# Tuning a minibinder along the edge of a DUF302 domain

An exposed β-strand offers backbone hydrogen bonds that almost any partner strand can supply, so the chemical problem is choosing side chains that suit the mixed oily and charged surface around it. The target here is a DUF302 domain-containing protein from Azonexaceae, and the binder has 63 residues. All structures and binding effects below are model predictions, not experimental findings.

Target sequence: MVEAGDFRSTHEALVEAVEAEGLIVGAVIPFGRMLDRTAGALEAEMNPLVEAEIVQFCSAGLAWQMVVEDPGQIAFCPLSVAIYVTAAEPGRVTMVYRSTGGATPARIKAEALLFRLVERAAELARLRW

Starting binder: SINIRLAVVLPNLPDTEESFQEVKRHAEFHLSIAKAPREFKIVRIINEETGLVTLIIEFERIN

The binder's first strand pairs with target Val93 through Ser99, while its helix and the following loop lie against the target helix bearing Glu111, Phe115 and Glu119. Each mutant is compared with the parent, the best design so far. Mutations are always in the binder, and target residues are marked as such.

## Asn3Glu and His26Ile

Asn3 rests against target Arg92, and His26, in the helix, hydrogen-bonds to target Ser99 and Glu111. Predicted affinity is higher, and this mutant becomes the parent.

Glu3 forms a salt bridge with target Arg92. Ile26 makes little contact, but binder Phe29 now meets target Ile108 and Glu111. Either the charge pair or the resettled helix could explain the gain.

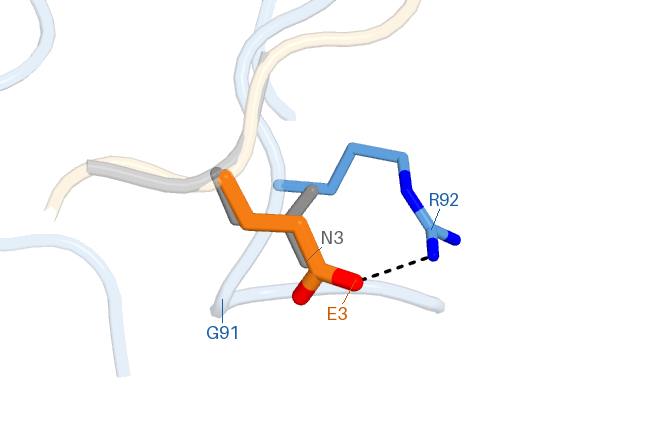
Asn3Glu beside target Gly91 and Arg92, with the old side chain gray, the new one orange and target residues blue. Only one of the repeated predictions is pictured each time, with dashes for its possible hydrogen bonds; the description keeps to bonds found in a majority of the models.

## Glu3Asp, Arg5Lys and Leu6Phe

Glu3 pairs with target Arg92, Arg5 with target Glu89, and Leu6 nestles against target Met95, Val118 and Glu119. The mutant has lower predicted affinity.

Asp3 keeps its salt bridge, Lys5 loses its own, and Phe6 additionally reaches target Phe115. The ring may be too bulky beside the paired strands, though its effect is not isolated.

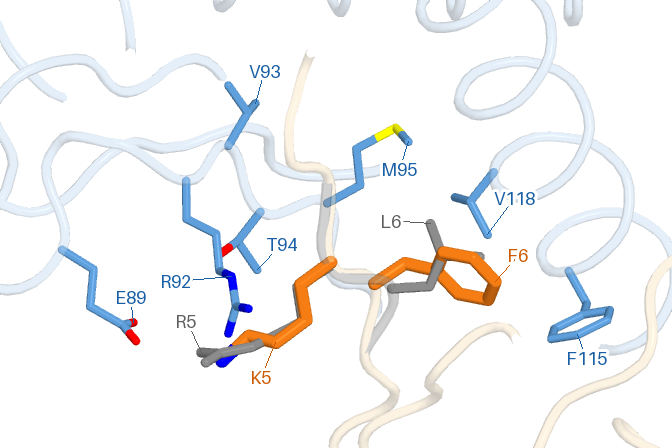
Arg5Lys and Leu6Phe with target Glu89, Arg92, Met95, Phe115 and Val118.

## Ile2Arg, Ala7Gln and Phe29Leu

Ile2 touches target Asp6, Ala125 and Trp129; Ala7 touches target Val96; Phe29 covers target Ile108, Glu111 and Ala112. Predicted affinity comes out lower.

Arg2 gains a salt bridge to target Asp6 and Gln7 a hydrogen bond to target Tyr84, but Leu29 has no lasting contact. Losing the ring's coverage probably outweighs both additions.

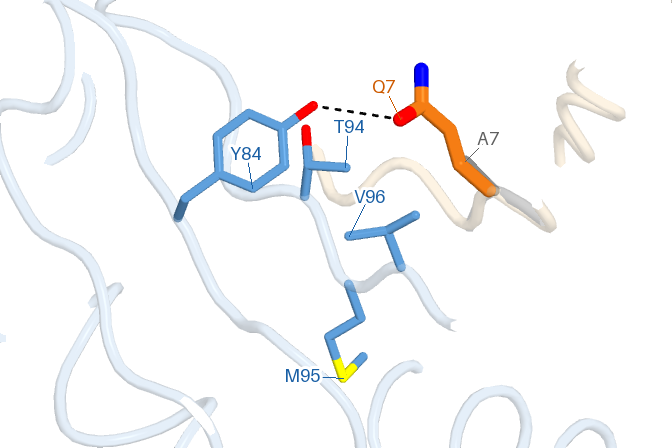
Ala7Gln near target Tyr84, Thr94, Met95 and Val96.

## Glu3Met, Leu10Ile and Ala36Val

Glu3 pairs with target Arg92, Leu10 touches target Ser99, and the backbone of loop residue Ala36 hydrogen-bonds to target Glu119. Predicted affinity is essentially unchanged, so the parent stays.

Met3 still lies against target Arg92, Ile10 keeps its contact, and Val36 only grazes target Glu119. The salt bridge at position 3 seems dispensable, perhaps because water competes for it.

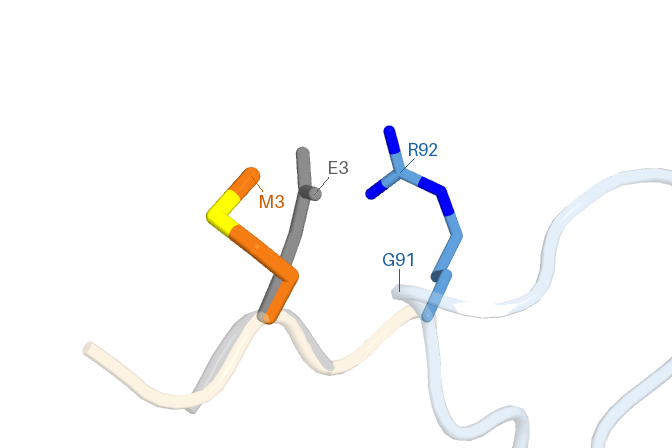
Glu3Met beside target Gly91 and Arg92.

## Glu3Arg, Phe29Asp and Arg61Met

In the parent, Glu3 pairs with target Arg92, Phe29 lies on the target helix, and Arg61 sits near the like-charged target Arg126. Together these mutations lower predicted affinity.

Met61 settles against target Arg126, removing one repulsion, but Arg3 introduces another at target Arg92. Asp29 loses hold of the target, so both charge and packing may be responsible.

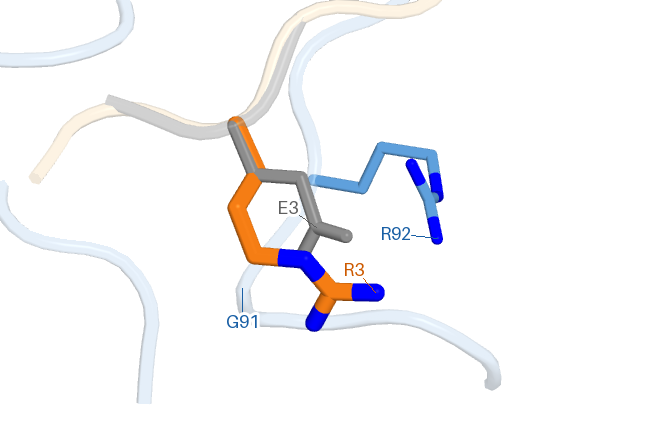
Glu3Arg next to target Gly91 and Arg92.

## Leu6Ala, Ala7Ser and Arg38Lys

Leu6 contacts target Met95, Val118 and Glu119, Ala7 touches target Val96, and Arg38, on the second strand, forms a salt bridge with target Glu119. The prediction is lower affinity.

Ser7 and Lys38 preserve the old interactions, whereas Ala6 hardly reaches target Met95 and Val118. An underfilled hydrophobic space is the likeliest cost.

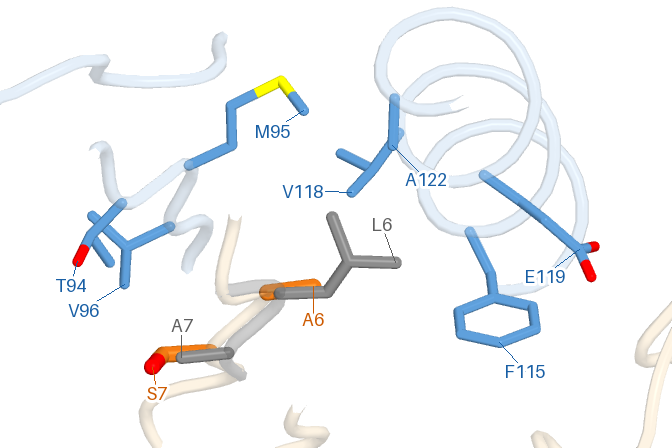
Ala7Ser and Leu6Ala with target Met95, Val96, Phe115, Val118 and Glu119.

## Arg5Glu, Leu6Val and Arg38Glu

Arg5 and Arg38 pair with target Glu89 and Glu119, respectively, while Leu6 lies between the target's strand and helix. Predicted affinity is far lower.

Both salt bridges vanish, although Glu5 hydrogen-bonds to target Thr94. Val6 touches only target Val118, Glu38 faces the like-charged target Glu119, and binder Phe29 and Ile33 lose helix contacts. Poor filling and repulsion plausibly add up.

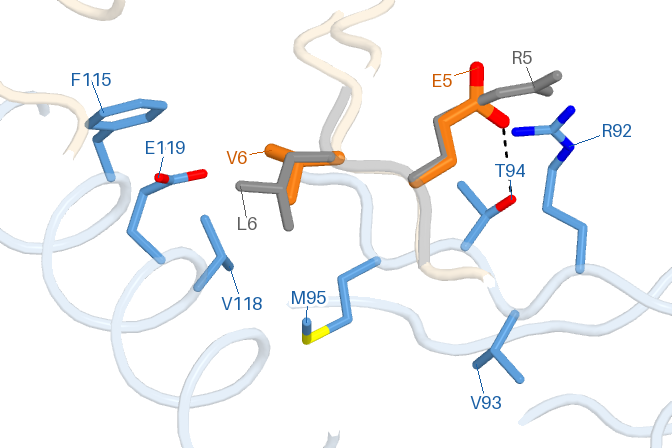
Arg5Glu and Leu6Val with target Arg92, Thr94, Met95, Val118 and Glu119.

## Val8Ala, His30Leu and Ala34Phe

Val8 touches target Tyr97 and Ser99. His30 hydrogen-bonds to target Tyr97 and Glu111 and, like Ala34, contacts target Phe115. This combination gives lower predicted affinity.

Ala8 loses target Ser99, Leu30 keeps only packing contacts, and Phe34 spreads across target Ala112, Phe115 and Arg116. Binder Phe29 and Ile33 lose contacts, suggesting that the new ring displaces the helix.

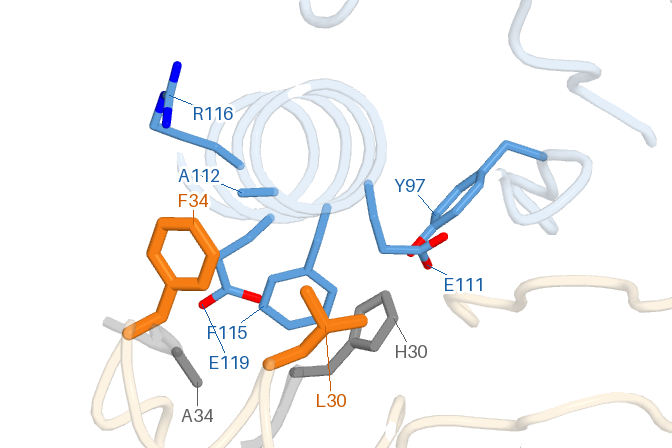
His30Leu and Ala34Phe with target Tyr97, Glu111, Ala112, Phe115 and Arg116.

## Ile2Met, Pro11Val and Ala34Leu

Ile2 contacts target Asp6, Ala125 and Trp129, Pro11 touches target Arg98, and Ala34 meets target Phe115. The result is much lower predicted affinity.

Met2 trades target Ala125 and Trp129 for Val93, Val11 keeps its contact, and Leu34 extends to target Glu119. Binder Phe29 and Ile33 again lose contacts, so bulk at position 34 is a recurring suspect.

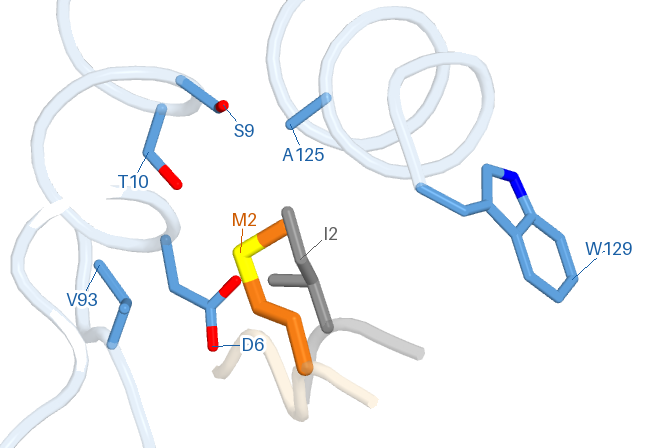
Ile2Met among target Asp6, Val93, Ala125 and Trp129.

## Glu3Gln and Ala7Met

Glu3 pairs with target Arg92, and Ala7 touches target Val96. Predicted affinity holds about level, and the parent is retained.

Gln3 packs without a salt bridge, while Met7 also reaches target Thr94. Both keep their backbone hydrogen bonds, which probably matter more than these side-chain differences.

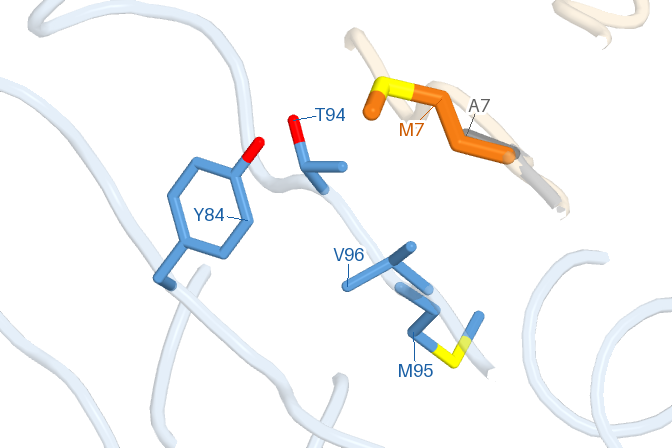
Ala7Met near target Tyr84, Thr94, Met95 and Val96.

## Ile2Lys, His30Leu and Ala36Gly

Ile2 touches target Asp6, Ala125 and Trp129, His30 hydrogen-bonds to target Tyr97 and Glu111, and Ala36 bonds through its backbone to target Glu119. With higher predicted affinity, this mutant takes over as parent.

Lys2 forms a salt bridge with target Asp6 and lies along target Met1, Val2 and Trp129, a setting that suits a hydrocarbon chain with a charged tip. Leu30 rests on target Phe115, and Gly36 makes little contact. Lys2 may drive the gain, though it is not isolated. Leu30's return suggests that its earlier partners caused that loss.

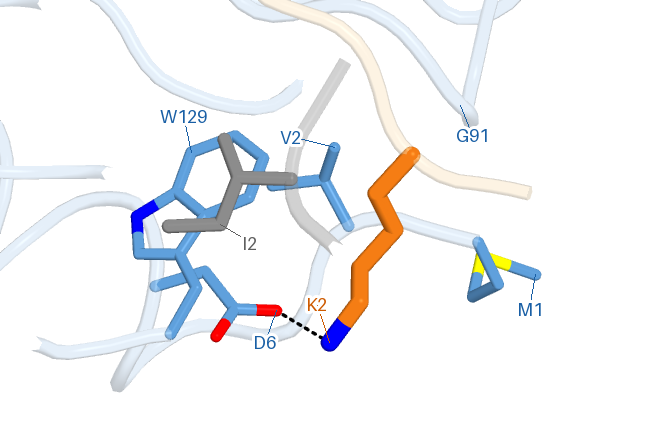
Ile2Lys with target Met1, Val2, Asp6 and Trp129, the old binder overlaid on the new pose.

## Arg5Glu, Arg38Tyr and Ile46Lys

Arg5 pairs with target Glu89 but also sits near target Arg92. In this parent, neither Arg38 nor Ile46 has a stable target contact. Predicted affinity is higher, and all three mutations are carried forward.

Glu5 keeps the hydrogen bond to target Thr94 and removes the like-charge encounter with target Arg92. Tyr38 leans on target Glu119, binder Leu6 gains target Phe115, and Lys46 stays off the interface. Charge relief and added packing may both help. Glu5's earlier showing therefore more likely reflects Val6 and Glu38.

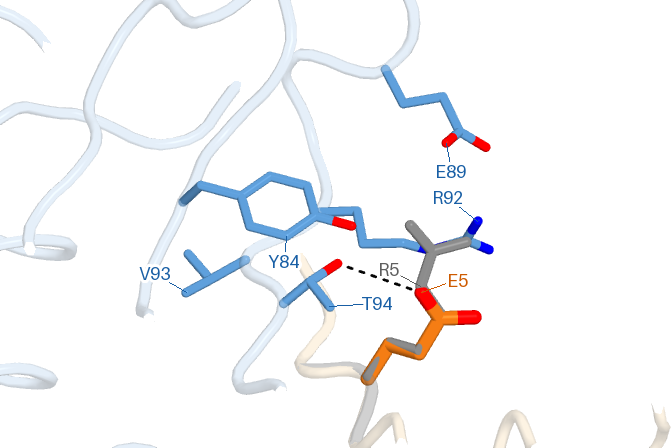
Arg5Glu with target Tyr84, Glu89, Arg92 and Thr94.

## Leu6Ala, Ala7Leu and Ala34Leu

Leu6 contacts target Met95, Phe115, Val118 and Glu119, Ala7 touches target Val96, and Ala34 meets target Phe115. Affinity is predicted to be far lower.

Ala6 retains only target Val118. Leu7 adds target Thr94 and Leu34 adds target Glu119, but the backbone bonds from binder Lys35 and Gly36 to that glutamate disappear. A hollow at position 6 and crowding at 34 would fit the earlier mutants.

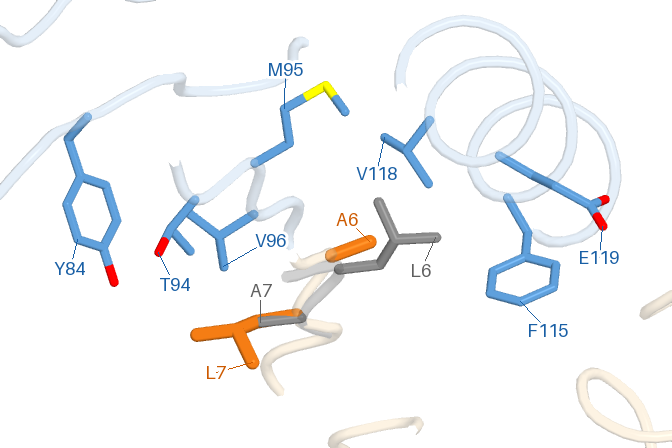
Ala7Leu and Leu6Ala with target Thr94, Met95, Val96, Phe115 and Val118.

## Glu5Asp and Tyr38Phe

Glu5 touches target Arg92 and hydrogen-bonds to target Thr94, while Tyr38 rests on target Glu119. Shortening both side chains lowers predicted affinity.

Asp5 gains a salt bridge with target Arg92 but loses target Thr94, and Phe38 adds target Phe115. The threonine contact may be worth more, and aspartate generally suits β-strands poorly.

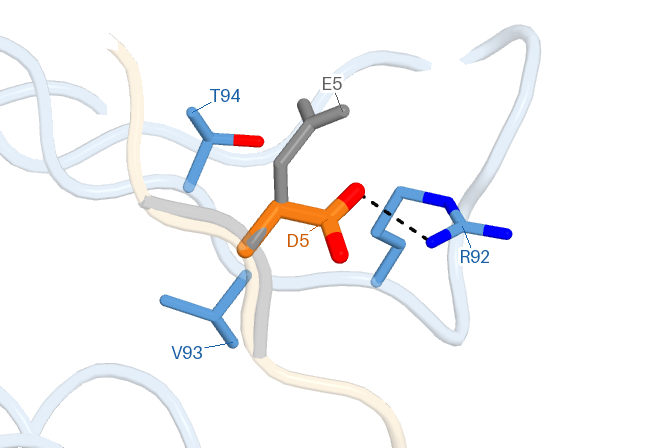
Glu5Asp beside target Arg92, Val93 and Thr94.

## Glu3Asn and Glu5Asp

Both glutamates touch target Arg92, Glu3 through a salt bridge, and Glu5 also bonds to target Thr94. Here predicted affinity is lower.

Asn3 leaves target Arg92 and hydrogen-bonds to the backbone of target Gly91. Asp5 again exchanges target Thr94 for a salt bridge, and binder Lys2 loses target Met1, Val2 and Asp6. Asp5 is the likely common cause in these two mutants.

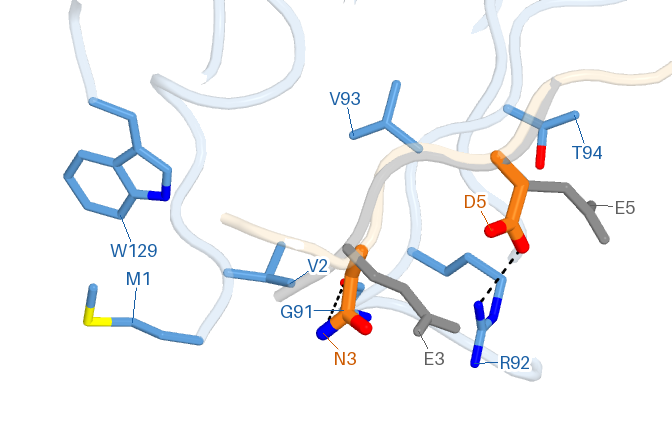
Glu5Asp and Glu3Asn with target Met1, Val2, Gly91, Arg92 and Thr94.

## Val9Leu, Glu39Lys and Lys41Arg

Val9 makes backbone hydrogen bonds with target Tyr97 and Ser99, while Glu39 and Lys41 have no persistent target contact. Little changes in predicted affinity, and the parent stands.

Leu9 keeps the same bonds, and Lys39 and Arg41 remain off the interface, which probably explains the indifference.

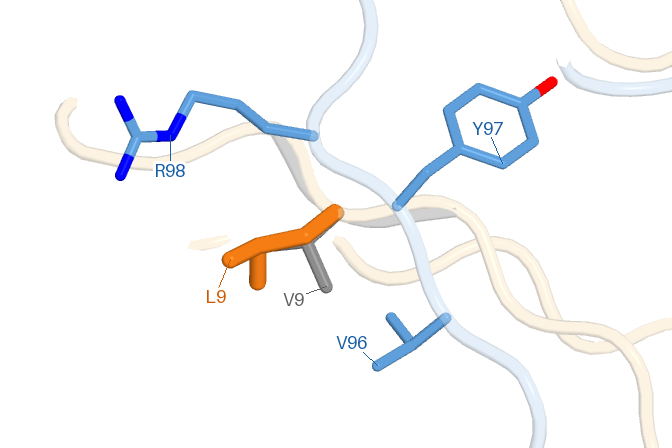
Val9Leu near target Val96, Tyr97 and Arg98.

## The resulting design

The best design carries Ile2Lys, Asn3Glu, Arg5Glu, His26Ile, His30Leu, Ala36Gly, Arg38Tyr and Ile46Lys. Its predicted affinity is far higher than that of the starting binder, and its interface is modelled with confidence.

Final binder: SKEIELAVVLPNLPDTEESFQEVKRIAEFLLSIAKGPYEFKIVRIKNEETGLVTLIIEFERIN

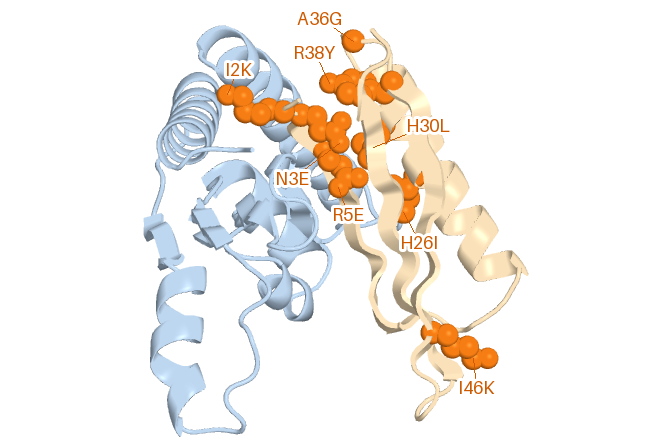
The final complex, with the target pale blue, the binder pale orange and side chains that differ from the start as orange spheres.

## What this target wants from a binder

The predictions favor a strand paired through binder positions 3, 5, 7 and 9, with a hydrophobic core beside it. Leucine at position 6 fills the space by target Met95, Phe115 and Val118, while Phe29 covers target Ile108 and Ala112, and Leu30 meets target Phe115. Alanine suits position 34, next to the loop whose backbone binds target Glu119.

At the margins, they favor lysine at position 2 near target Asp6, glutamate at 5 reaching target Thr94, and tyrosine at 38 against target Glu119. Position 3 accepts glutamate, glutamine or methionine, and positions 7 and 9 tolerate some variation.

They argue against resizing Leu6, replacing the ring at 29, enlarging Ala34, using aspartate at 5, or setting like charges against target Arg92 or Glu119. Because every mutant combines mutations, these preferences are inferences, firmest where a pattern recurs.